The target was the ferredoxin subunit of a nitrite reductase or ring-hydroxylating dioxygenase from Sphingomonas.

Target sequence: MASTFHRAAGADQVAEGGSLGVVVAGWPVLLARVEGRLHATIDRCTHAASELSTGRIRRGAVMCPLHGARFELASGRCLGGSYPSLMVFEVREDGAGGIEVAVPDEAPGPEHLPVRPRT

Starting minibinder: DELRRLLREILEEIRRKFSERAVLAFLAYIRAWQGGNAFYILNFLKEVLSIGVEKWMEDNAEQLEKDYEEYYEQ

Predicted starting complex, target first:
């Protein structure tokens, strides 16, 4: 699947141990910084389609807050469970204070978009 | 309430099938990952029961040990 880098955020918007949910060319993206390294995954839990960007990040994993599914940021693999893996995107800093993320050139389908429960 | 009842049920099974140390590890895990949000904790406990307490504990043993160590030993 062909992908293209797009500016996703400023580097200062993603602190160490923190995360940020952004939309990149229509794709919902979770950005996170762990031990100085940037990660980008789809911002959609594979269990119940919740946004992951509101979850806690610990030891290189993000936990979906709704049911506690954990995913390794580097690989997207579900940890301690059997839910499908997250899409993982290539991410880089551009040297001018920006973060770029490579997302597929095709627009996301409905299966790639999160569902927000009403509160 | 339902949260307290489910938690007691799960902890009793953990103590019986594993150990008191495993009970402490489970509590450390909840503290570390879920914080104090009762709604999220309740949903998590229901998911653990759905999967099976013994299976969940076995599948998550490495993470449980790390959270135990972080809370009690470091």
């Amino acid at each position: 699947m062909a992908s293209t880098f797009h500016r996703a955020a400023g580097a200062d918007q993603v602190a160490e141990g923190g995360s940020l949910g952004v939309v990149v060319a229509g794709w919902p993206v979770l950005l996170a910084r762990v031990e100085g390294r940037l990660h980008a995954t789809i911002d959609r839990c594979t269990h119940a389609a919740s946004e992951l960007s509101t979850g806690r990040i610990r030891r290189g994993a993000v936990m979906c807050p709704l049911h506690g599914a954990r995913f390794e940021l580097a690989s997207g693999r579900c940890l301690g469970g059997s839910y499908p893996s997250l899409m993982v995107f290539e991410v880089r800093e551009d040297g001018a204070g920006g973060i770029e993320v490579a997302v597929p050139d095709e627009a996301p389908g409905p299966e790639h978009l999160p569902v927000r429960p009403r509160t | 309430d339902e949260l307290r009842r489910l938690l007691r049920e799960i902890l009793e099974e953990i103590r019986r099938k594993f150990s008191e140390r495993a009970v402490l590890a489970f509590l450390a895990y909840i503290r570390a990952w879920q914080g104090g949000n009762a709604f999220y904790i309740l949903n998590f406990l229901k998911e653990v029961l759905s999967i099976g307490v013994e299976k969940w504990m076995e599948d998550n043993a490495e993470q449980l040990e790390k959270d135990y160590e972080e809370y009690y030993e470091q």

All structures and outcomes here came from computation, and no affinity was measured.

## Step 1: K66L

Lys66, in the binder's fourth helix, lay against target Arg59. K66L appeared beneficial to predicted binding and became the current lead. Leucine kept the contact, and probably helped by covering the arginine's hydrocarbon stem without bringing a second positive charge near it.

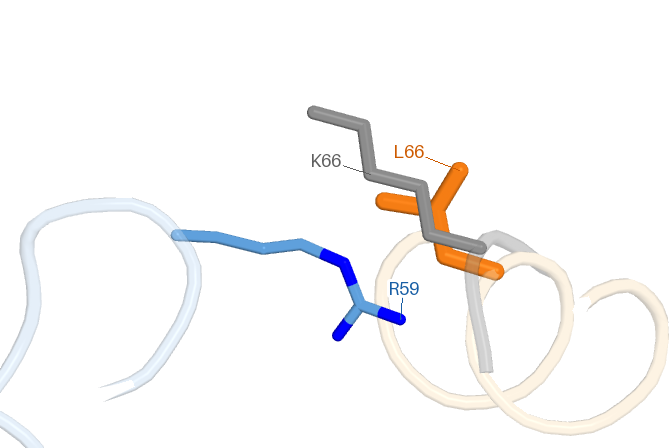
K66L beside target Arg59, with the old side chain in gray, the new one in orange and target residues in blue. In every panel, a dashed line is a polar contact in that particular model; the description keeps to bonds found in a majority of the models.

## Step 2: Q34Y

Q34Y changed a second-helix glutamine that rested on target Met63. Predicted binding was impaired, and the mutation was dropped. Tyrosine touched target Met63 and Pro65 and hydrogen-bonded to the Gly68 backbone, while binder Trp33 reached target Arg56. However, binder Tyr29 lost Met63, and binder Arg31 lost its backbone hydrogen bond to Arg56. The ring may have made its contacts by displacing its neighbors.

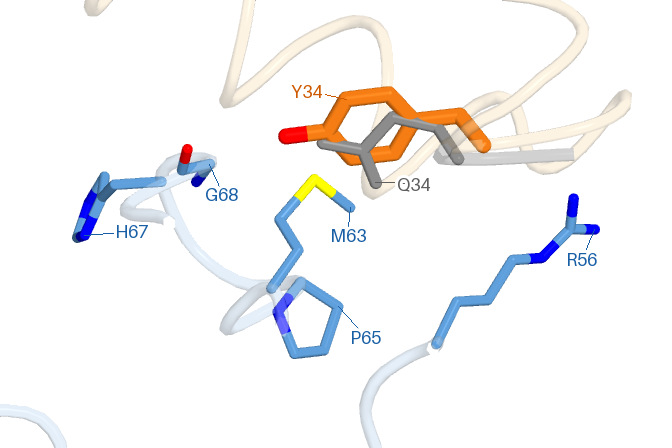
Q34Y with target Arg56, Met63, Pro65, His67 and Gly68.

## Step 3: E47D and D59Q

Glu47, in the binder's third helix, hydrogen-bonded to target His47 and Tyr83 and leaned on His67; binder Asp59 grazed target Gly80. For E47D with D59Q, the computed verdict was unfavorable, and neither was kept. No reliable bound arrangement emerged. Aspartate may have been too short to reach glutamate's partners, though D59Q could also have contributed.

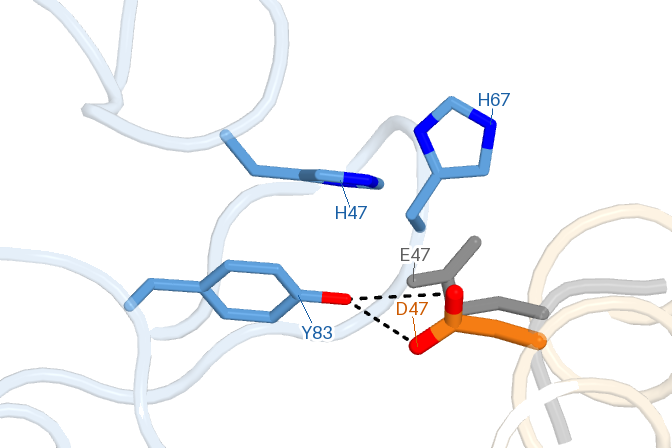
E47D with target His47, His67 and Tyr83.

## Step 4: F39M and L66W

Binder Phe39 brushed target Leu66 and Thr119, and the binder's own Leu66 sat on target Arg59. With F39M and L66W, the design ranked far below the current lead in predicted binding and was discarded. Its placement was uncertain. Tryptophan may have been too bulky beside Arg59, but its effect could not be separated from that of F39M.

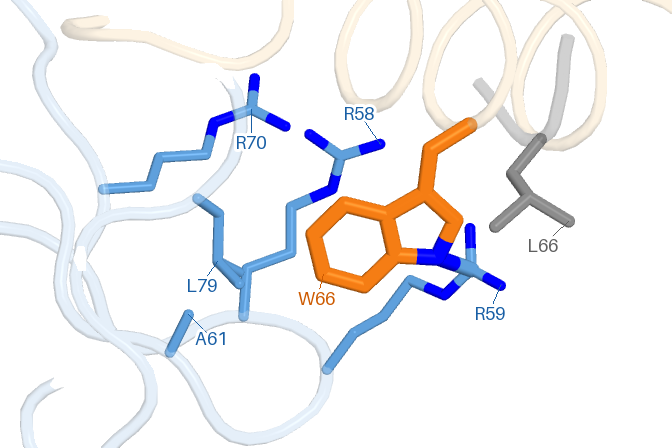
L66W with target Arg58, Arg59, Ala61, Arg70 and Leu79.

## Step 5: A32I and L66F

A32I altered an alanine that touched target Arg58 and made a backbone hydrogen bond to Arg56, while L66F replaced the leucine on target Arg59. The predicted effect was strongly unfavorable, so the lead stood. The complex could not be modelled with confidence. Branched isoleucine might have crowded a close backbone approach, or the aromatic ring might have fitted poorly.

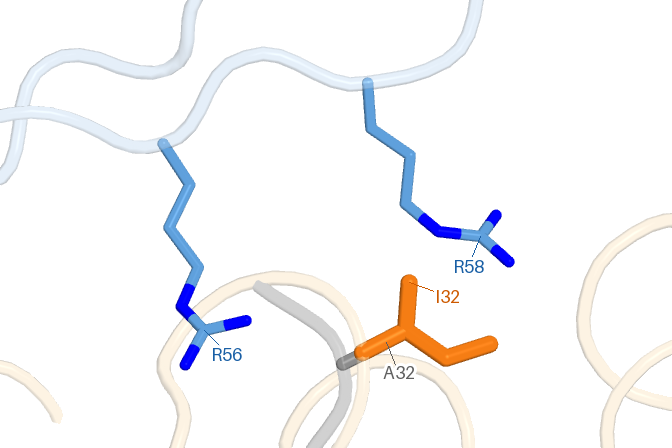
A32I with target Arg56 and Arg58.

## Step 6: L66R and D67E

Binder Leu66 contacted target Arg59, and binder Asp67 formed salt bridges with Arg58 and Arg59. L66R with D67E appeared detrimental to predicted binding and was not retained. Glutamate preserved the bridges, but the new arginine put a positive charge close to Arg59. Repulsion was the likelier cause, consistent with step 1, although D67E was not tested alone.

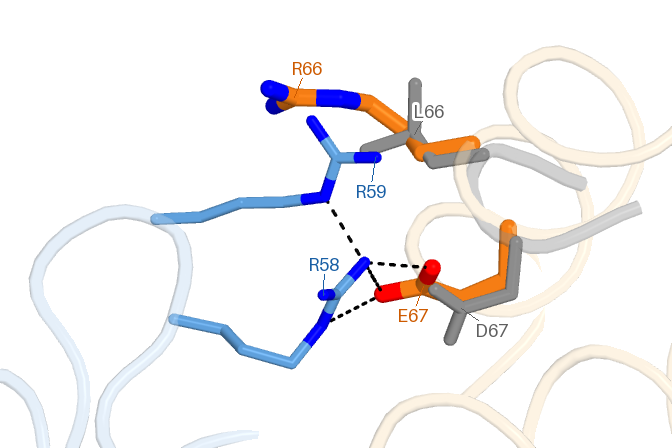
D67E and L66R with target Arg58 and Arg59.

## Step 7: I51M and D67Y

The binder was changed by I51M, at a glancing contact with target Tyr83, and D67Y, at the aspartate bridging target Arg58 and Arg59. A large impairment was predicted, and both were dropped. No dependable pose was found. Neutral tyrosine cannot form salt bridges, which plausibly mattered more than the change at position 51.

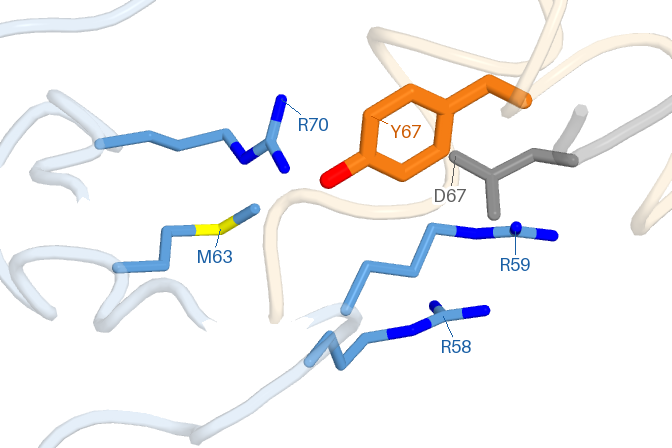
D67Y with target Arg58, Arg59, Met63 and Arg70.

## Step 8: Q63Y

Gln63, in the binder's fourth helix, lay against target Arg70. The computed verdict on Q63Y was strongly unfavorable, and glutamine stayed. This mutation alone left the binding mode unresolved, suggesting that a large, rigid ring did not fit among the target's arginines here.

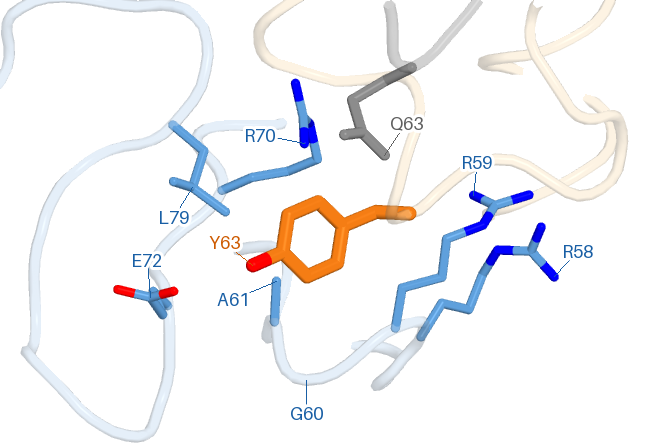
Q63Y laid onto the earlier design's pose, with target residues including Arg58, Arg59, Arg70 and Leu79.

## Step 9: F39Y and Y40R

Binder Phe39 skimmed target Leu66 and Thr119, and binder Tyr40 rested on target Pro65. With F39Y and Y40R, the design was predicted to rank below the current lead and was set aside. Tyr39 only grazed target Leu66, while Arg40 kept Pro65 and hydrogen-bonded to the target's Thr54 backbone. An aromatic face may have suited the proline better, though either mutation could have been responsible.

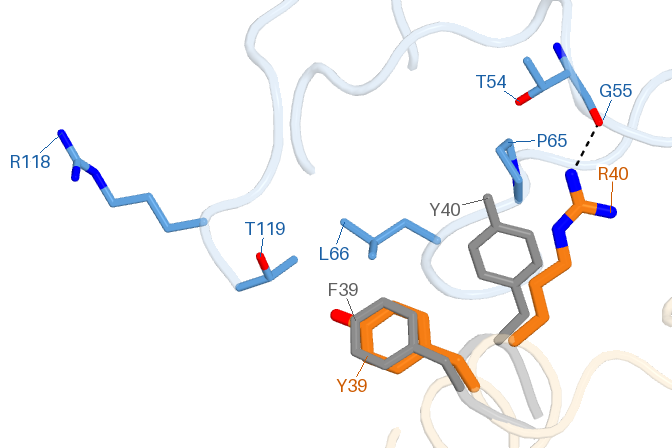
Y40R and F39Y with target residues including Thr54, Pro65, Leu66 and Thr119.

## Step 10: D59T and L66F

D59T replaced the aspartate at the edge of target Gly80, and L66F the leucine against target Arg59. The expected effect on binding was very unfavorable, and neither was carried forward. The binder again had no trustworthy placement. Every design with an aromatic residue at position 66 had fared much worse, pointing to excess bulk, although each carried another mutation.

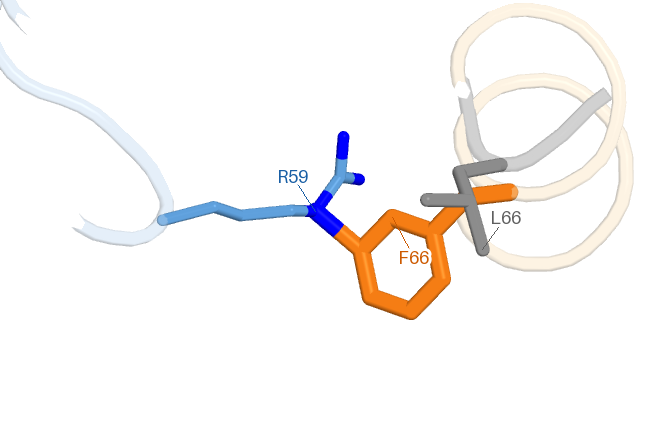
L66F beside target Arg59.

## Step 11: Q34I and A38E

Binder Gln34 touched target Met63, whereas binder Ala38 had no persistent target contact. Q34I with A38E appeared beneficial to predicted binding, and this design became the current lead. Ile34 lightly touched target Arg56 and Met63, and Glu38 made no steady contact. A compact hydrophobic group may have suited the methionine, or the added acid the arginine-rich surface; the contacts did not settle it.

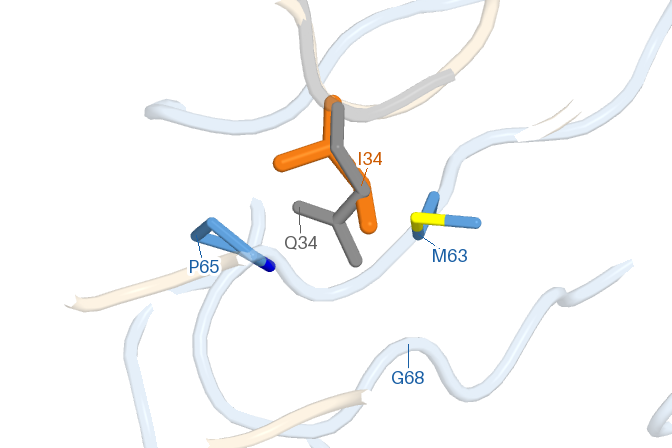
Q34I with target Met63, Pro65 and Gly68.

## Step 12: A25G

The binder was changed by A25G, at a second-helix position with no steady target contact. Enhanced binding was predicted, and the mutation joined the lead. Glycine made no lasting contact either, so the contacts did not explain the gain.

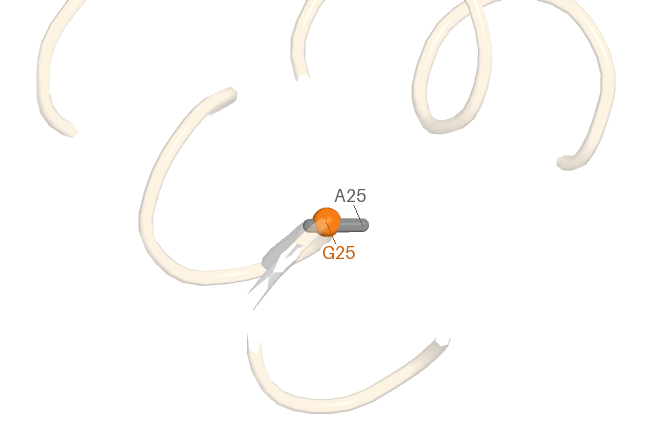
A25G, with no target residue close enough to be drawn.

## Step 13: Y29A and R31L

Binder Tyr29 lay against target Met63 and Arg70 and hydrogen-bonded to the latter; binder Arg31 made a backbone hydrogen bond to target Arg56. For Y29A with R31L, the predicted verdict was unfavorable, and the lead was unchanged.

Leu31 kept the backbone bond, but Ala29 no longer reached the target. Binder Asn60 also lost its hydrogen bond to target Arg70, and binder Asp67 its salt bridge to target Arg58. Binder Trp33, Phe44 and Gln63 gained contacts with target Val62, Gly68 and Leu79, respectively, apparently without compensating. Removing the tyrosine was the more likely cause.

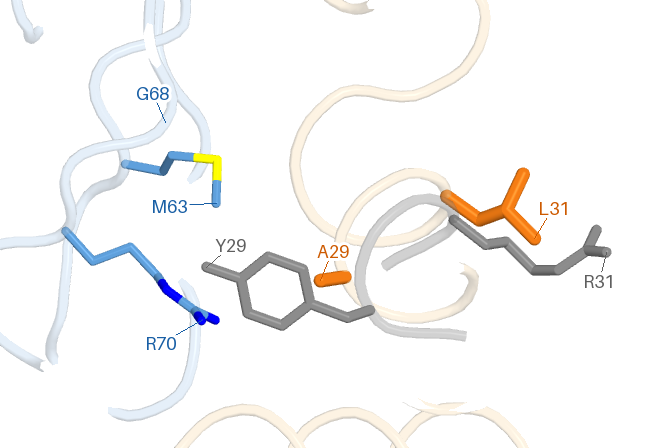
Y29A and R31L with target Met63, Gly68 and Arg70.

## Step 14: F39E and E47M

Binder Phe39 now rested on target Leu66 and Thr119, while binder Glu47 hydrogen-bonded to target His47 and Tyr83 and touched His67. With F39E and E47M, predicted binding fell far below the current lead, and both were discarded. No convincing pose remained. Methionine is a poor hydrogen-bond partner and glutamate a poor match for leucine, so either could have hurt.

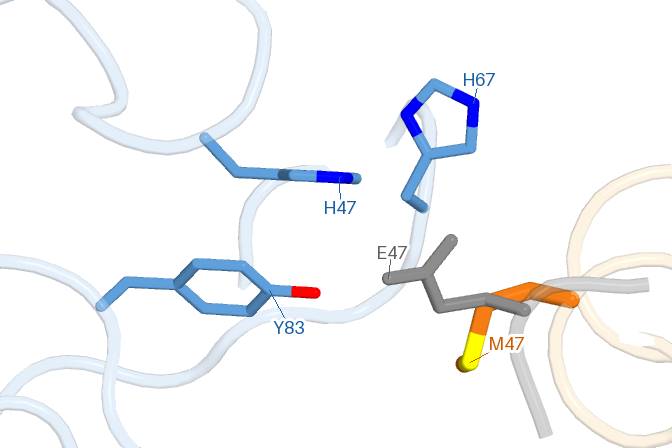
E47M with target His47, His67 and Tyr83.

## Step 15: I34L and E47M

I34L altered the isoleucine on target Met63, and E47M again replaced the partner of target His47 and Tyr83. The computed effect was strongly unfavorable, and the pair was dropped. The bound arrangement was uncertain. Every design lacking Glu47 had ranked lower, suggesting that both its reach and its carboxylate mattered, though it was never mutated alone.

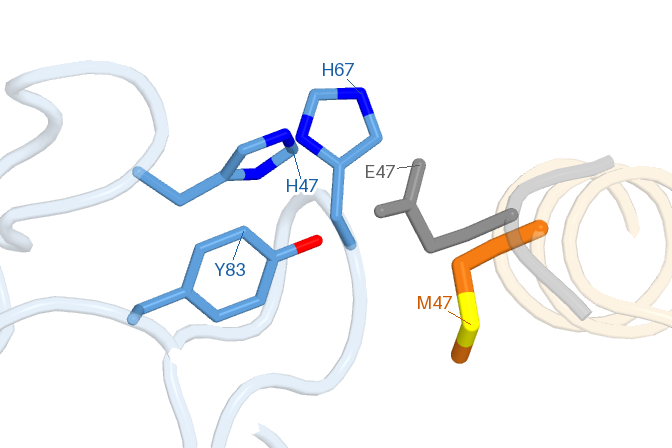
E47M beside target His47, His67 and Tyr83.

## Step 16: Q63E and E69R

Binder Gln63 hydrogen-bonded to target Arg59 and leaned on Arg70, while binder Glu69 had no steady target contact. Q63E with E69R appeared beneficial to predicted binding and became the current lead. Glu63 stayed against Arg70 and formed salt bridges with it and Arg59; Arg69 made no lasting contact. Adding negative charge without bulk probably explained the gain, though E69R could have contributed.

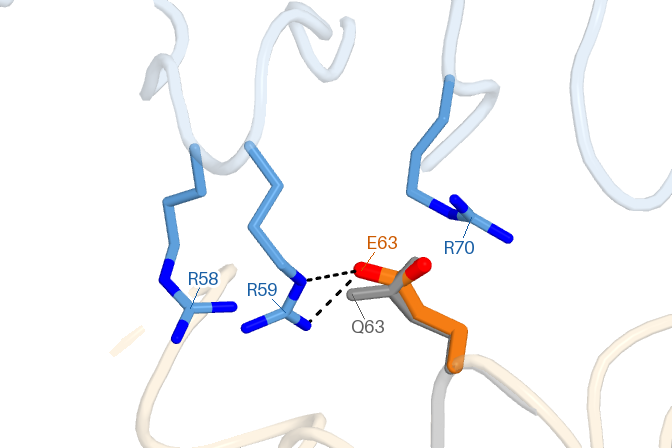
Q63E with target Arg58, Arg59 and Arg70.

## Step 17: I34T

I34T changed the isoleucine that lightly touched target Arg56 and Met63. A large impairment of binding was predicted, and isoleucine stayed. Threonine only grazed Arg56. Binder Arg31 lost its backbone hydrogen bond to that residue, binder Tyr40 lost target Leu66, and binder Asn43 lost its hydrogen bond to that leucine's backbone. The smaller, polar side chain may have given neighboring contacts less support.

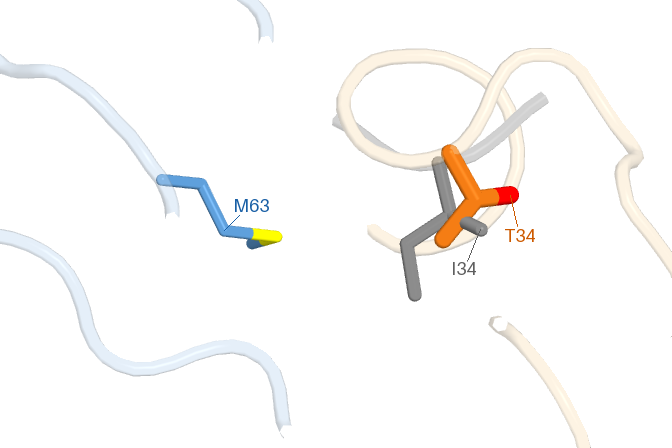
I34T beside target Met63.

## Final design

The best design came from step 16 and carried A25G, Q34I, A38E, Q63E, K66L and E69R. It ranked far above the start in predicted binding, with a confidently modelled interface.

Final sequence: DELRRLLREILEEIRRKFSERAVLGFLAYIRAWIGGNEFYILNFLKEVLSIGVEKWMEDNAEELELDYREYYEQ

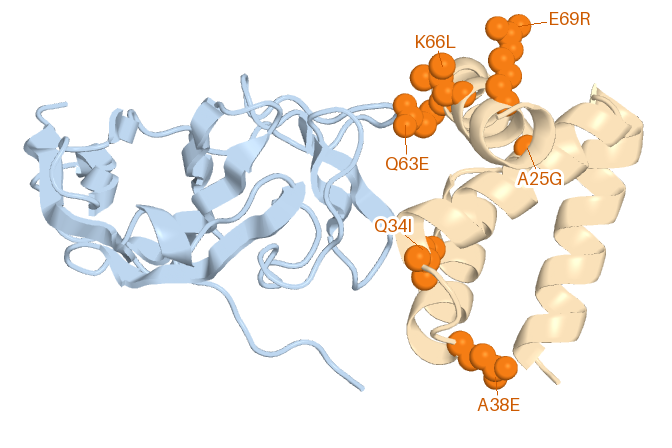
The final complex, with the target in pale blue, the binder in pale orange and side chains that differ from the start as orange spheres.

## What the target wants

The predictions favored acids at binder positions 63, 67 and 70, facing target Arg58, Arg59 and Arg70. Beside them, leucine at binder position 66 fared better than designs with positive or aromatic residues there. Binder Asn60 added hydrogen bonds to target Arg70 and the Gly80 backbone.

In the binder's second helix, the modelled interface relied on aromatic Tyr29 and Trp33 over target Met63 and Arg70, and on backbone bonds from Arg31 and small Ala32 to target Arg56. Position 34 did best with isoleucine, and the lead also kept Gly25, for unclear reasons. In the third helix, the favored designs kept Tyr40 on target Pro65 and Leu66, Asn43 bonded to that leucine's backbone, and a full-length glutamate at position 47 reaching target Tyr83.

The predictions disfavored positive charge beside target Arg59, tyrosine at binder position 63, tyrosine or threonine at 34, and designs that gave up Tyr29, Glu47 or the acid at 67.